Side-chain swaps in a nanobody designed against a GLPGLI family protein

Target, a GLPGLI family protein from Flavobacteriaceae: MIRLPILIGLLVFIATKSTVPNTSKYFDIVLKDKIVGVLKVSQNTKDSTTYYQSSAVIKTRLIKDFEVDYNYDVSFNDMLLKKANVQITVNDKPHSETITLWKDGYYQITKNSNEENTIVEPIAYTTILLYFQEPVDIDRCYSEQDGSINHIVSLGNHTYKKINSQGKENTYYYNNGILKKAVIDGGIINFEMVARD

Starting nanobody (VHH): QLQLQESGPGLVKPSETLSLTCTVSGGSISDEFYLWGWIRQPPGKGLEWIGDINYEFGTKYNPSLENRVTISVDTSKNQFSLKLSSVTAADTAVYYCARRPVFLPLPLDFDVRGQGTLVTVSS

Modelled complex:
Amino acid sequence: MIRLPILIGLLVFIATKSTVPNTSKYFDIVLKDKIVGVLKVSQNTKDSTTYYQSSAVIKTRLIKDFEVDYNYDVSFNDMLLKKANVQITVNDKPHSETITLWKDGYYQITKNSNEENTIVEPIAYTTILLYFQEPVDIDRCYSEQDGSINHIVSLGNHTYKKINSQGKENTYYYNNGILKKAVIDGGIINFEMVARD
Amino acid sequence: QLQLQESGPGLVKPSETLSLTCTVSGGSISDEFYLWGWIRQPPGKGLEWIGDINYEFGTKYNPSLENRVTISVDTSKNQFSLKLSSVTAADTAVYYCARRPVFLPLPLDFDVRGQGTLVTVSS
């Protein structure tokens, strides 16, 4: 029996092996004050490995299919990134896949079957953790989707900005260590992930 | 079946304005959930985002180019266009028009792209 985990993805109690608690969180995806989709994120810890999954489905029209699916599968071993798979589908067609895999001394990063630059430093914080762990004293965040290190800047008041190499800025708002809202920089128009209670 | 087709001169003299048009068929340029963009690939280099337009919400340009770039729409012809002023040899590239869903926030993360057109800047 594991009673509550537990510190949000950072600290794992491993009681005797029996059941590992699943933590799921739901966010509404909002564009122009309308809910256009749902994001589900989940965390499951077994032994020294923590598995994170996310699934977002955005569907805005009843008659004309417009659908974007995001799927993340990310695992950490001993609190270090072991592998990540990000798959994006647009209107039922595969759009992109980014794979990150630890290879004894470096991460191999593959985007749409093409090998990218490698990262030789172990990675302890990635984008999916933003949904589970307020990034206190964290200034670097691996983006599983784009395969690169982003910067995190604290704005005070439990608010954080994640900045990619192209200057895109996503903003994350926490209350009592819990993510309440994320604003995603879409360029011309932004969209939001708003926590469900 | 959405299709995008670039058109315009393949040769432009230095200091003049590069002007391209993208014709959209099988979809509407005024669809609120899509951005319509221009990207380019100089010889031997990666893709570079130039800018996007959404009919309702306006434009956004690459900061490195924004002083020289205008992107506009013509909804009656279902077209959008690029003007790049004061060109130099560094602007020689294959130019693509592209569509990007608003929910794919990265500028090069388009779902449909035209065939591309080579524009050479030369005396």
């Amino acid at each position: 029996m594991i009673r509550l985990p537990i510190l949000i993805g950072l600290l794992v109690f491993i009681a005797t092996k029996s059941t590992v608690p699943n933590t799921s969180k739901y966010f509404d995806i909002v564009l122009k004050d309308k809910i256009v989709g749902v994001l589900k994120v989940s965390q499951n810890t077994k032994d020294s490995t923590t598995y994170y999954q996310s699934s977002a489905v955005i569907k805005t029209r009843l008659i004309k299919d417009f659908e974007v699916d995001y799927n993340y599968d990310v695992s950490f071993n001993d609190m270090l990134l072991k592998k990540a798979n990000v798959q994006i589908t647009v209107n039922d067609k595969p759009h992109s896949e980014t794979i990150t895999l630890w290879k004894d001394g470096y991460y191999q990063i593959t985007k749409n079957s093409n090998e990218e630059n490698t990262i030789v430093e172990p990675i302890a914080y990635t984008t999916i953790l933003l949904y589970f762990q307020e990034p206190v004293d964290i200034d670097r965040c691996y983006s599983e989707q784009d395969g690169s290190i982003n910067h995190i800047v604290s704005l005070g008041n439990h608010t954080y900005k994640k900045i990619n190499s192209q200057g895109k800025e996503n903003t994350y708002y926490y209350n009592n260590g819990i993510l309440k809202k994320a604003v995603i920089d879409g360029g011309i128009i932004n969209f939001e992930m708003v926590a469900r209670d | 079946q959405l299709q995008l087709q670039e058109s315009g001169p393949g040769l432009v003299k230095p200091s003049e304005t590069l002007s391209l048009t993208c014709t959209v068929s099988g979809g509407s340029i005024s669809d609120e959930f899509y951005l319509w963009g221009w990207i380019r690939q100089p010889p031997g280099k990666g893709l570079e985002w130039i800018g996007d337009i959404n009919y309702e919400f306006g434009t956004k340009y690459n900061p490195s180019l924004e002083n020289r770039v205008t992107i506009s729409v013509d909804t009656s012809k279902n077209q959008f266009s690029l003007k790049l002023s004061s060109v130099t040899a560094a602007d020689t590239a294959v130019y693509y028009c592209a569509r990007r869903p608003v929910f794919l926030p990265l500028p090069l993360d388009f779902d449909v792209r035209g065939q591309g057109t080579l524009v050479t800047v030369s005396s």

The site was a largely hydrophobic surface of strands and loops, including target Phe66, Val68, Tyr70, Val90, Ile188, Ile189 and Phe191, with polar contacts available at Asn91, His95 and Lys168. The binder's CDR3 lay across much of it, CDR1 met the Phe66 loop, and CDR2 sat by Ile188 and Lys32. Numbering is sequential along each chain, with no antibody scheme applied. All structures and outcomes here were computed, and none was measured in an assay.

1. The first variant was D31S in CDR1, where Asp31 formed salt bridges with target Arg61 and Lys64. The prediction was that this swap strengthened binding, and it became the running best. Ser31 only grazed target Ile63, while binder Phe33 gained contact with target Val36 and binder Leu104 with target Val90. A small neutral residue may have let the hydrophobic contacts settle, outweighing the lost salt bridges.

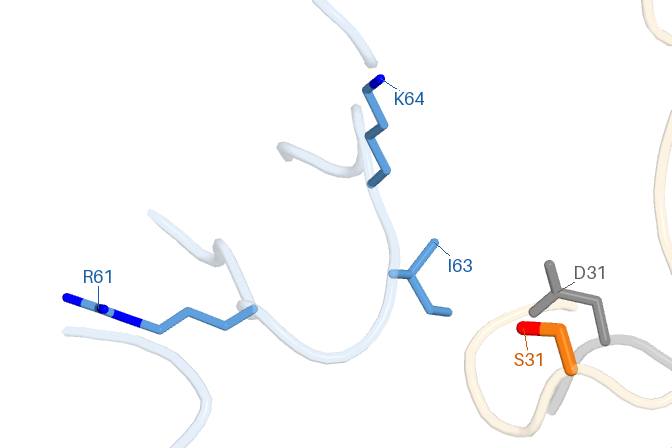
D31S beside target Arg61, Ile63 and Lys64, with the old side chain gray, the new one orange and target residues blue. Each close-up shows one of several predicted models, with close polar atoms joined by dashes; a bond that most other predictions lack is treated as absent in the text.

2. Y34F/D111S changed Tyr34, which rested on target Phe66 and hydrogen-bonded to Asn91, and CDR3's Asp111, which lay against target Val90. In the running best, the pair seemed highly unfavorable to predicted binding. Phe34 contacted target Ile63 and Phe66 but had no hydroxyl for Asn91, and Ser111 hardly reached Val90. Either loss could have been responsible.

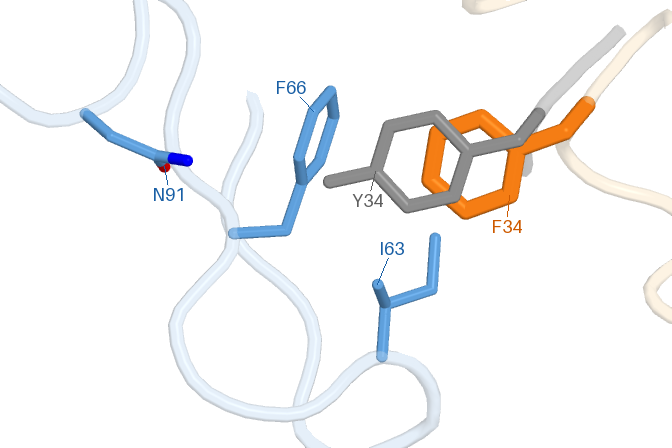
Y34F with target Ile63, Phe66 and Asn91.

3. Y34L/D111L put leucine at the same two positions, facing target Phe66, Asn91 and Val90. Relative to the running best, the modelled interaction was much weaker. The binder could not be placed reliably, so there were no new contacts to read. Removing both polar groups may have hurt, but this variant could not separate their effects.

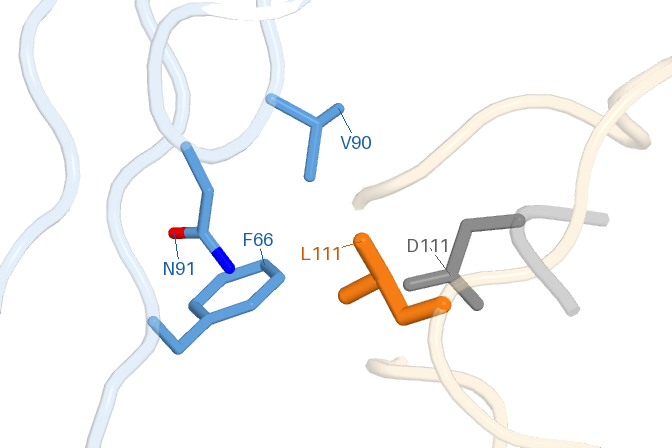
D111L with target Phe66, Val90 and Asn91.

4. F103L replaced a CDR3 ring nestled among target Leu31, Val36, Ile58, Phe66 and Phe191. With this swap, the complex was expected to be less stable. Leu103 kept the backbone hydrogen bond to target Tyr70 but no longer reached Leu31 or Val36, suggesting that it underfilled the hydrophobic pocket.

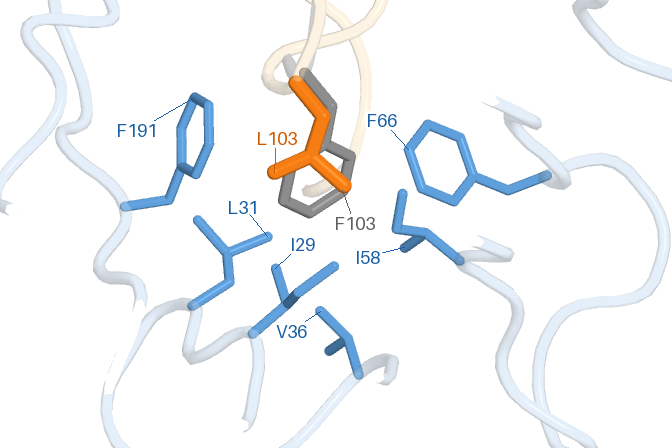
F103L among target Leu31, Val36, Ile58, Phe66 and Phe191.

5. Y34E put an acid in place of the tyrosine that touched target Phe66 and Asn91. The computed outcome for binding was a decline. Glu34 instead met target Ile63 and hydrogen-bonded to the Lys64 backbone, while binder Phe33 lost target Val36, Thr60 and Phe66. The tyrosine probably helped seat its aromatic neighbor as well as making its own contacts.

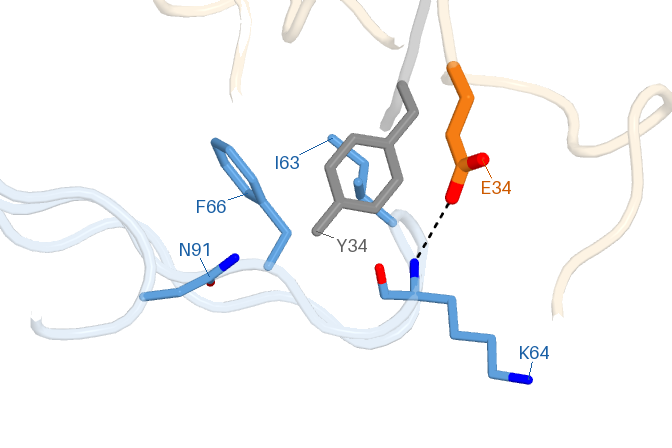
Y34E with target Ile63, Lys64, Phe66 and Asn91.

6. S31R lengthened the serine that brushed target Ile63. The prediction was that it weakened binding. Arg31 hydrogen-bonded to the backbone of target Lys64 and Asp65, but the Val36 and Val90 contacts gained with serine disappeared. As with aspartate, polar bonds here apparently came at the expense of packing elsewhere.

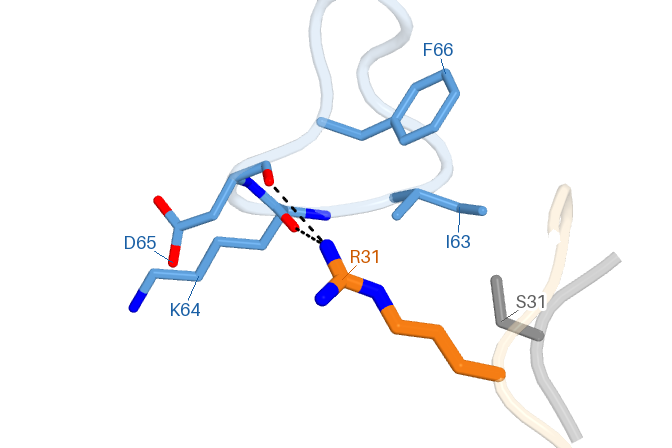
S31R with target Ile63, Lys64, Asp65 and Phe66.

7. P101D replaced the CDR3 proline that sat against target Phe66. In the model, this seemed very unfavorable to binding. No dependable pose emerged. A carboxylate is costly to bury against a hydrophobic surface, and losing proline may also have loosened the loop.

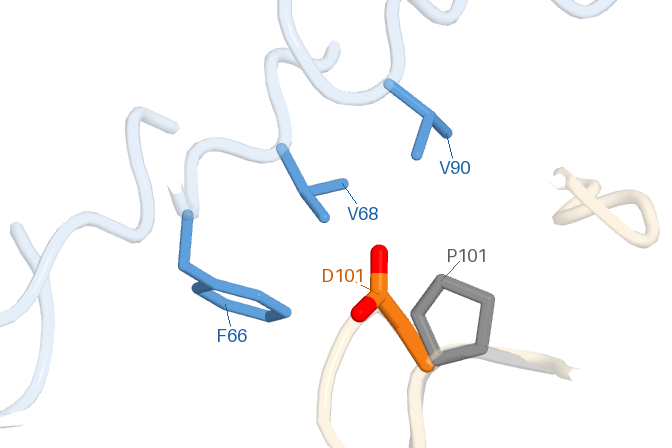
P101D laid onto the earlier design's pose, with target Phe66, Val68 and Val90.

8. P101Q tried a neutral amide at that same contact with target Phe66. Compared with the running best, the predicted interaction was far weaker. Gln101 touched target Phe66 and Val68, but binder Leu104 lost target Tyr70 and binder Asp111 lost target Val90. Charge alone therefore seemed insufficient to explain this position's sensitivity, and loop shape probably mattered too.

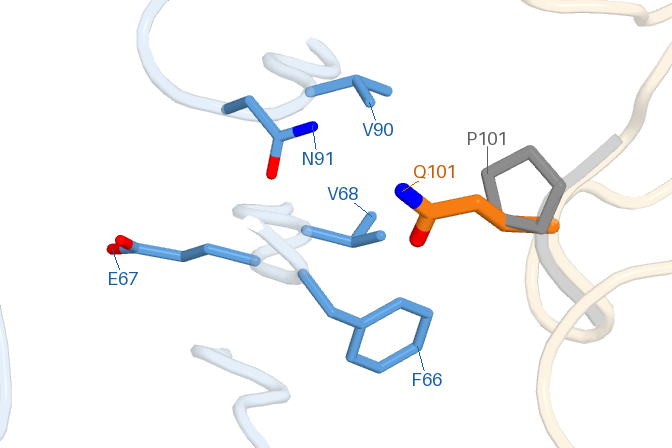
P101Q with target Phe66, Glu67, Val68, Val90 and Asn91.

9. D111L alone changed the aspartate beside target Val90. Once the binder acquired it, the complex was expected to be much less stable. Its pose was uncertain, but this swap could by itself have accounted for the third variant's result. Despite the hydrophobic neighbor, position 111 appeared to need a polar side chain.

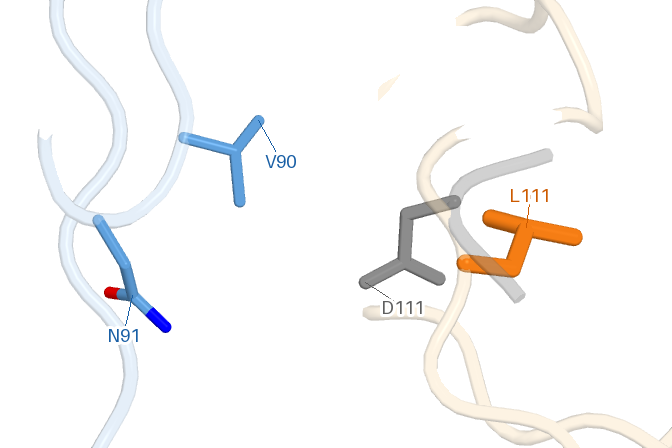
D111L with target Val90 and Asn91.

10. G58P altered a CDR2 glycine that skimmed target Ile188. The outcome was a steep decline in predicted binding. Pro58 still only skimmed Ile188. Although binder Glu32 gained a salt bridge to target Lys32, CDR3 lost Leu104's packing with target Tyr70 and Pro105's backbone hydrogen bond to target Lys168. Proline's restricted backbone may have shifted how the whole binder sat.

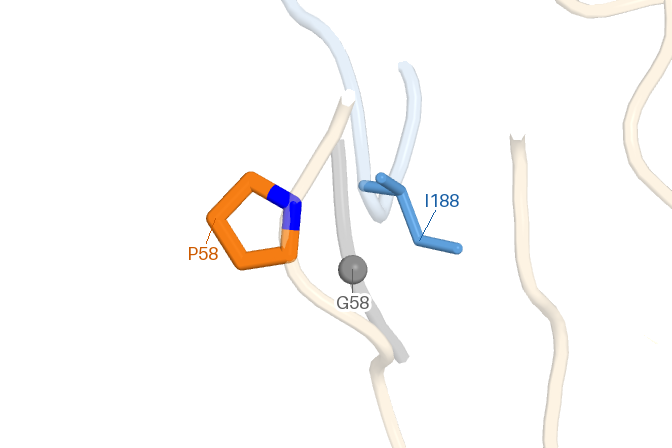
G58P beside target Ile188.

11. N54Q/L104G changed CDR2's Asn54, in marginal contact with target Ile188, and CDR3's Leu104, which lay against target Tyr70, Ile88, Val90 and His95. The prediction was that the pair greatly weakened binding. No trustworthy pose was obtained. Deleting the well-packed leucine side chain seemed the likelier cause, though neither swap was tested alone.

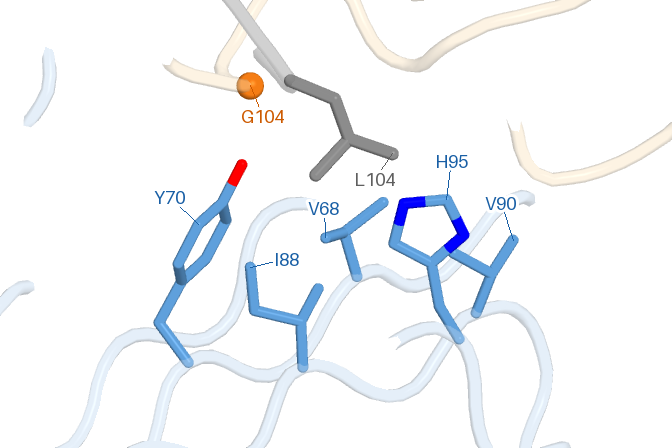
L104G with target Val68, Tyr70, Ile88, Val90 and His95.

12. F110Y added a hydroxyl to a CDR3 ring that scarcely reached target His95. Placed in the running best, it appeared favorable to computed binding and was carried forward. Tyr110 remained peripheral, while binder Pro101 gained target Val68, binder Pro105 gained target Phe191, and binder Leu104 lost target Val90. The tyrosine's own contacts did not explain the gain, which may have reflected a loop adjustment.

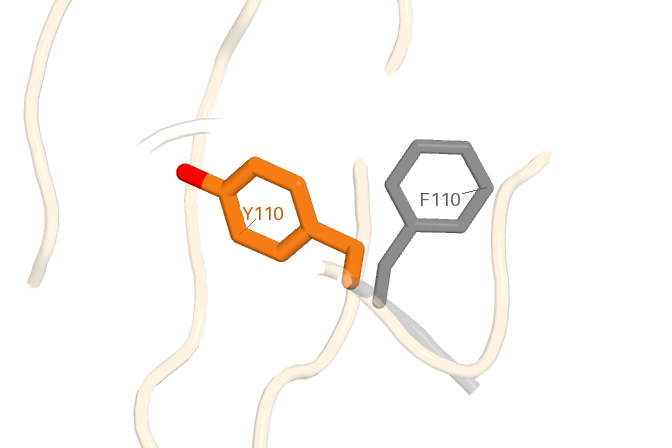
F110Y, with no target residue close enough to be drawn.

13. L35Y/P105H enlarged CDR1's Leu35, which touched target Ile188, and CDR3's Pro105, which touched target Ile184 and Phe191. Relative to the running best, the modelled interaction became far weaker. The binder had no reliable placement. Either aromatic ring might have crowded its part of the interface.

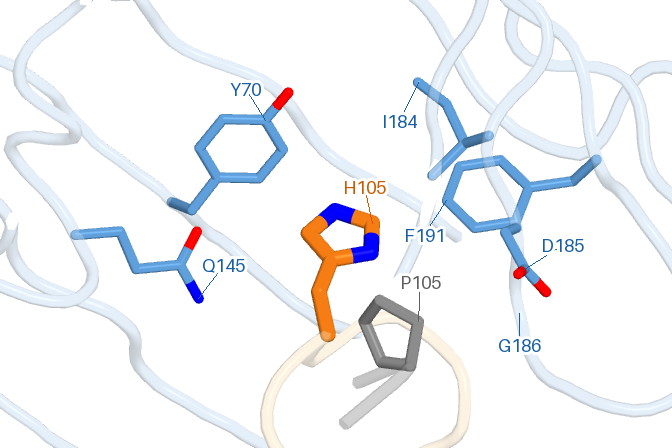
P105H with target Tyr70, Gln145, Ile184, Asp185, Gly186 and Phe191.

14. F57Y/P105T changed CDR2's Phe57, lying against target Lys32 and Ile189, and the proline beside target Ile184 and Phe191. With both swaps, the complex was predicted to be more stable, and this became the running best. Tyr57 kept the same partners. Thr105 touched Phe191 and made a backbone hydrogen bond to target Lys168, while binder Leu104 regained target Val90. A compact threonine may have suited this spot, but the credit could not be divided between the swaps.

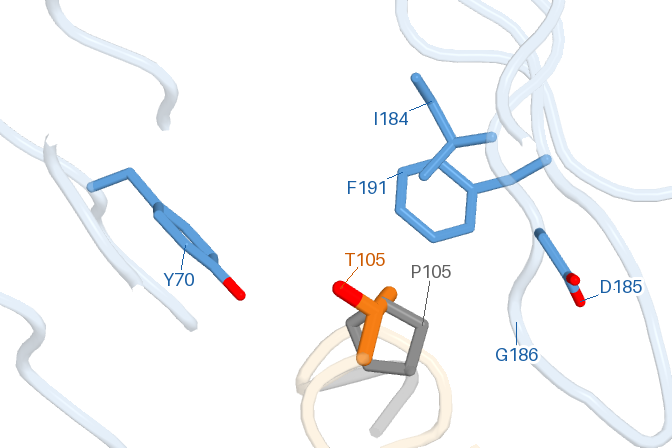
P105T with target Tyr70, Ile184, Asp185, Gly186 and Phe191.

15. P101V replaced the proline, which by now contacted target Phe66, Val68 and Val90. The computed result for binding was a decline. Val101 kept Phe66 and Val68 but missed Val90, and binder Leu104 lost target Tyr70. Hydrophobic character seemed to soften the cost compared with aspartate or glutamine, without reproducing proline's shape.

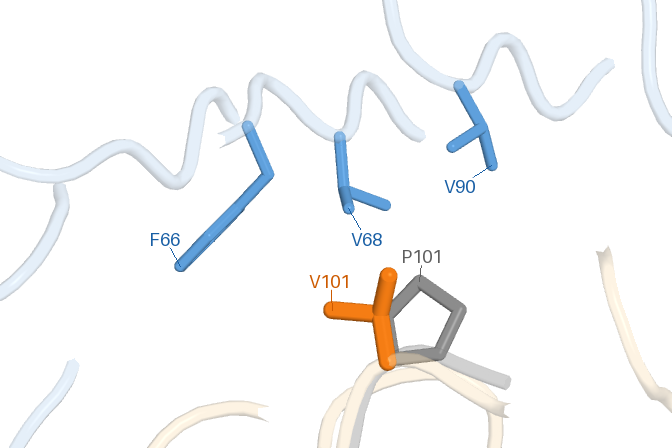
P101V with target Phe66, Val68 and Val90.

16. R100E reversed the charge of a CDR3 arginine lying near the likewise positive target Lys168. The prediction was that binding weakened sharply. No reliable pose remained, although simple charge pairing would have favored glutamate. The contacts did not explain this. Perhaps arginine supported the loop, whose Asp109 and Asp111 could have repelled another acid.

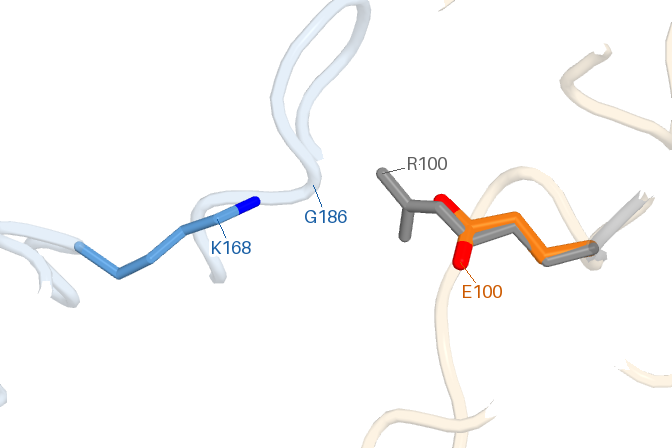
R100E laid onto the earlier design's pose, with target Lys168 and Gly186.

17. D111N turned the acid against target Val90 into an amide. It seemed inconsequential for predicted binding, and the running best kept aspartate. Asn111 preserved the Val90 contact. Taken with the leucine result, this suggested that polarity and a similar shape mattered more than negative charge.

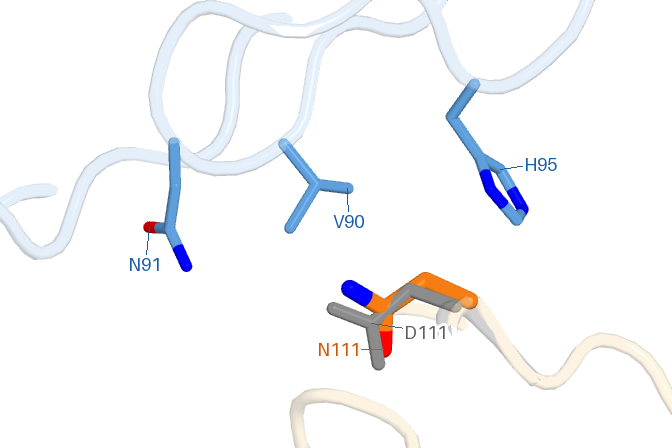
D111N with target Val90, Asn91 and His95.

18. D52Y enlarged a CDR2 aspartate at the fringe of target Ile188. With that swap, the complex was expected to be less stable. Tyr52 made no closer contact, and despite some new contacts elsewhere, binder Asn54 lost target Ile188 and binder Pro101 lost target Val68. The added bulk probably disturbed its neighbors without adding useful packing of its own.

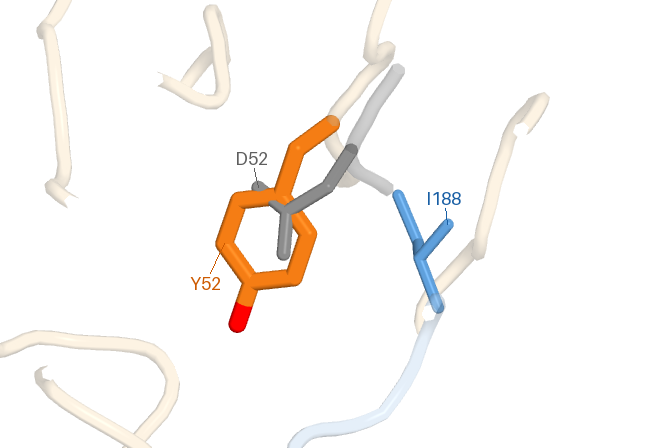
D52Y beside target Ile188.

The best design overall was variant 14, carrying D31S/F57Y/P105T/F110Y. It had a confidently modelled interface and far better predicted binding than the start.

Its sequence: QLQLQESGPGLVKPSETLSLTCTVSGGSISSEFYLWGWIRQPPGKGLEWIGDINYEYGTKYNPSLENRVTISVDTSKNQFSLKLSSVTAADTAVYYCARRPVFLTLPLDYDVRGQGTLVTVSS

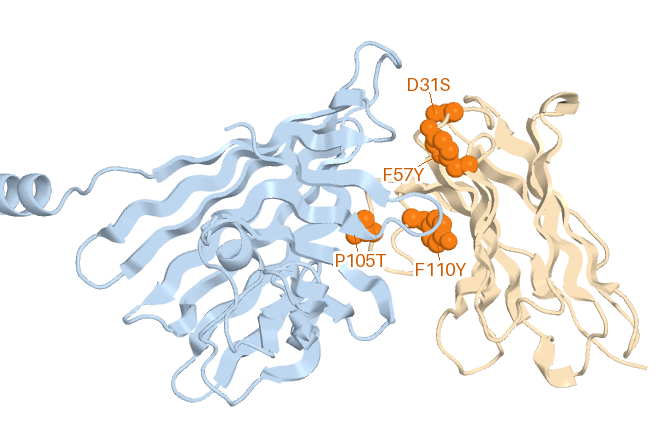
The final complex, with the target pale blue, the binder pale orange and side chains that differ from the start as orange spheres.

Against this target, the predictions favored a hydrophobic CDR3 core: Pro101 against target Phe66, Val68 and Val90, a full aromatic ring at 103 reaching target Val36, Ile58 and Phe191, and probably Leu104 against target Tyr70 and His95. In CDR1, Phe33 and Tyr34 shared target Phe66, with the tyrosine also bonding to target Asn91.

Around that core, they favored a small neutral residue at binder position 31, tyrosine at 110, aspartate or asparagine at 111, and Tyr57 with Thr105 as a pair. They disfavored charge at 31, acids at 34, 100 or 101, leucine at 103 or 111, proline at 58, tyrosine at 52, and larger rings at 35 and 105 together. Preserving the hydrophobic packing generally counted for more than adding a salt bridge or hydrogen bond at the edge.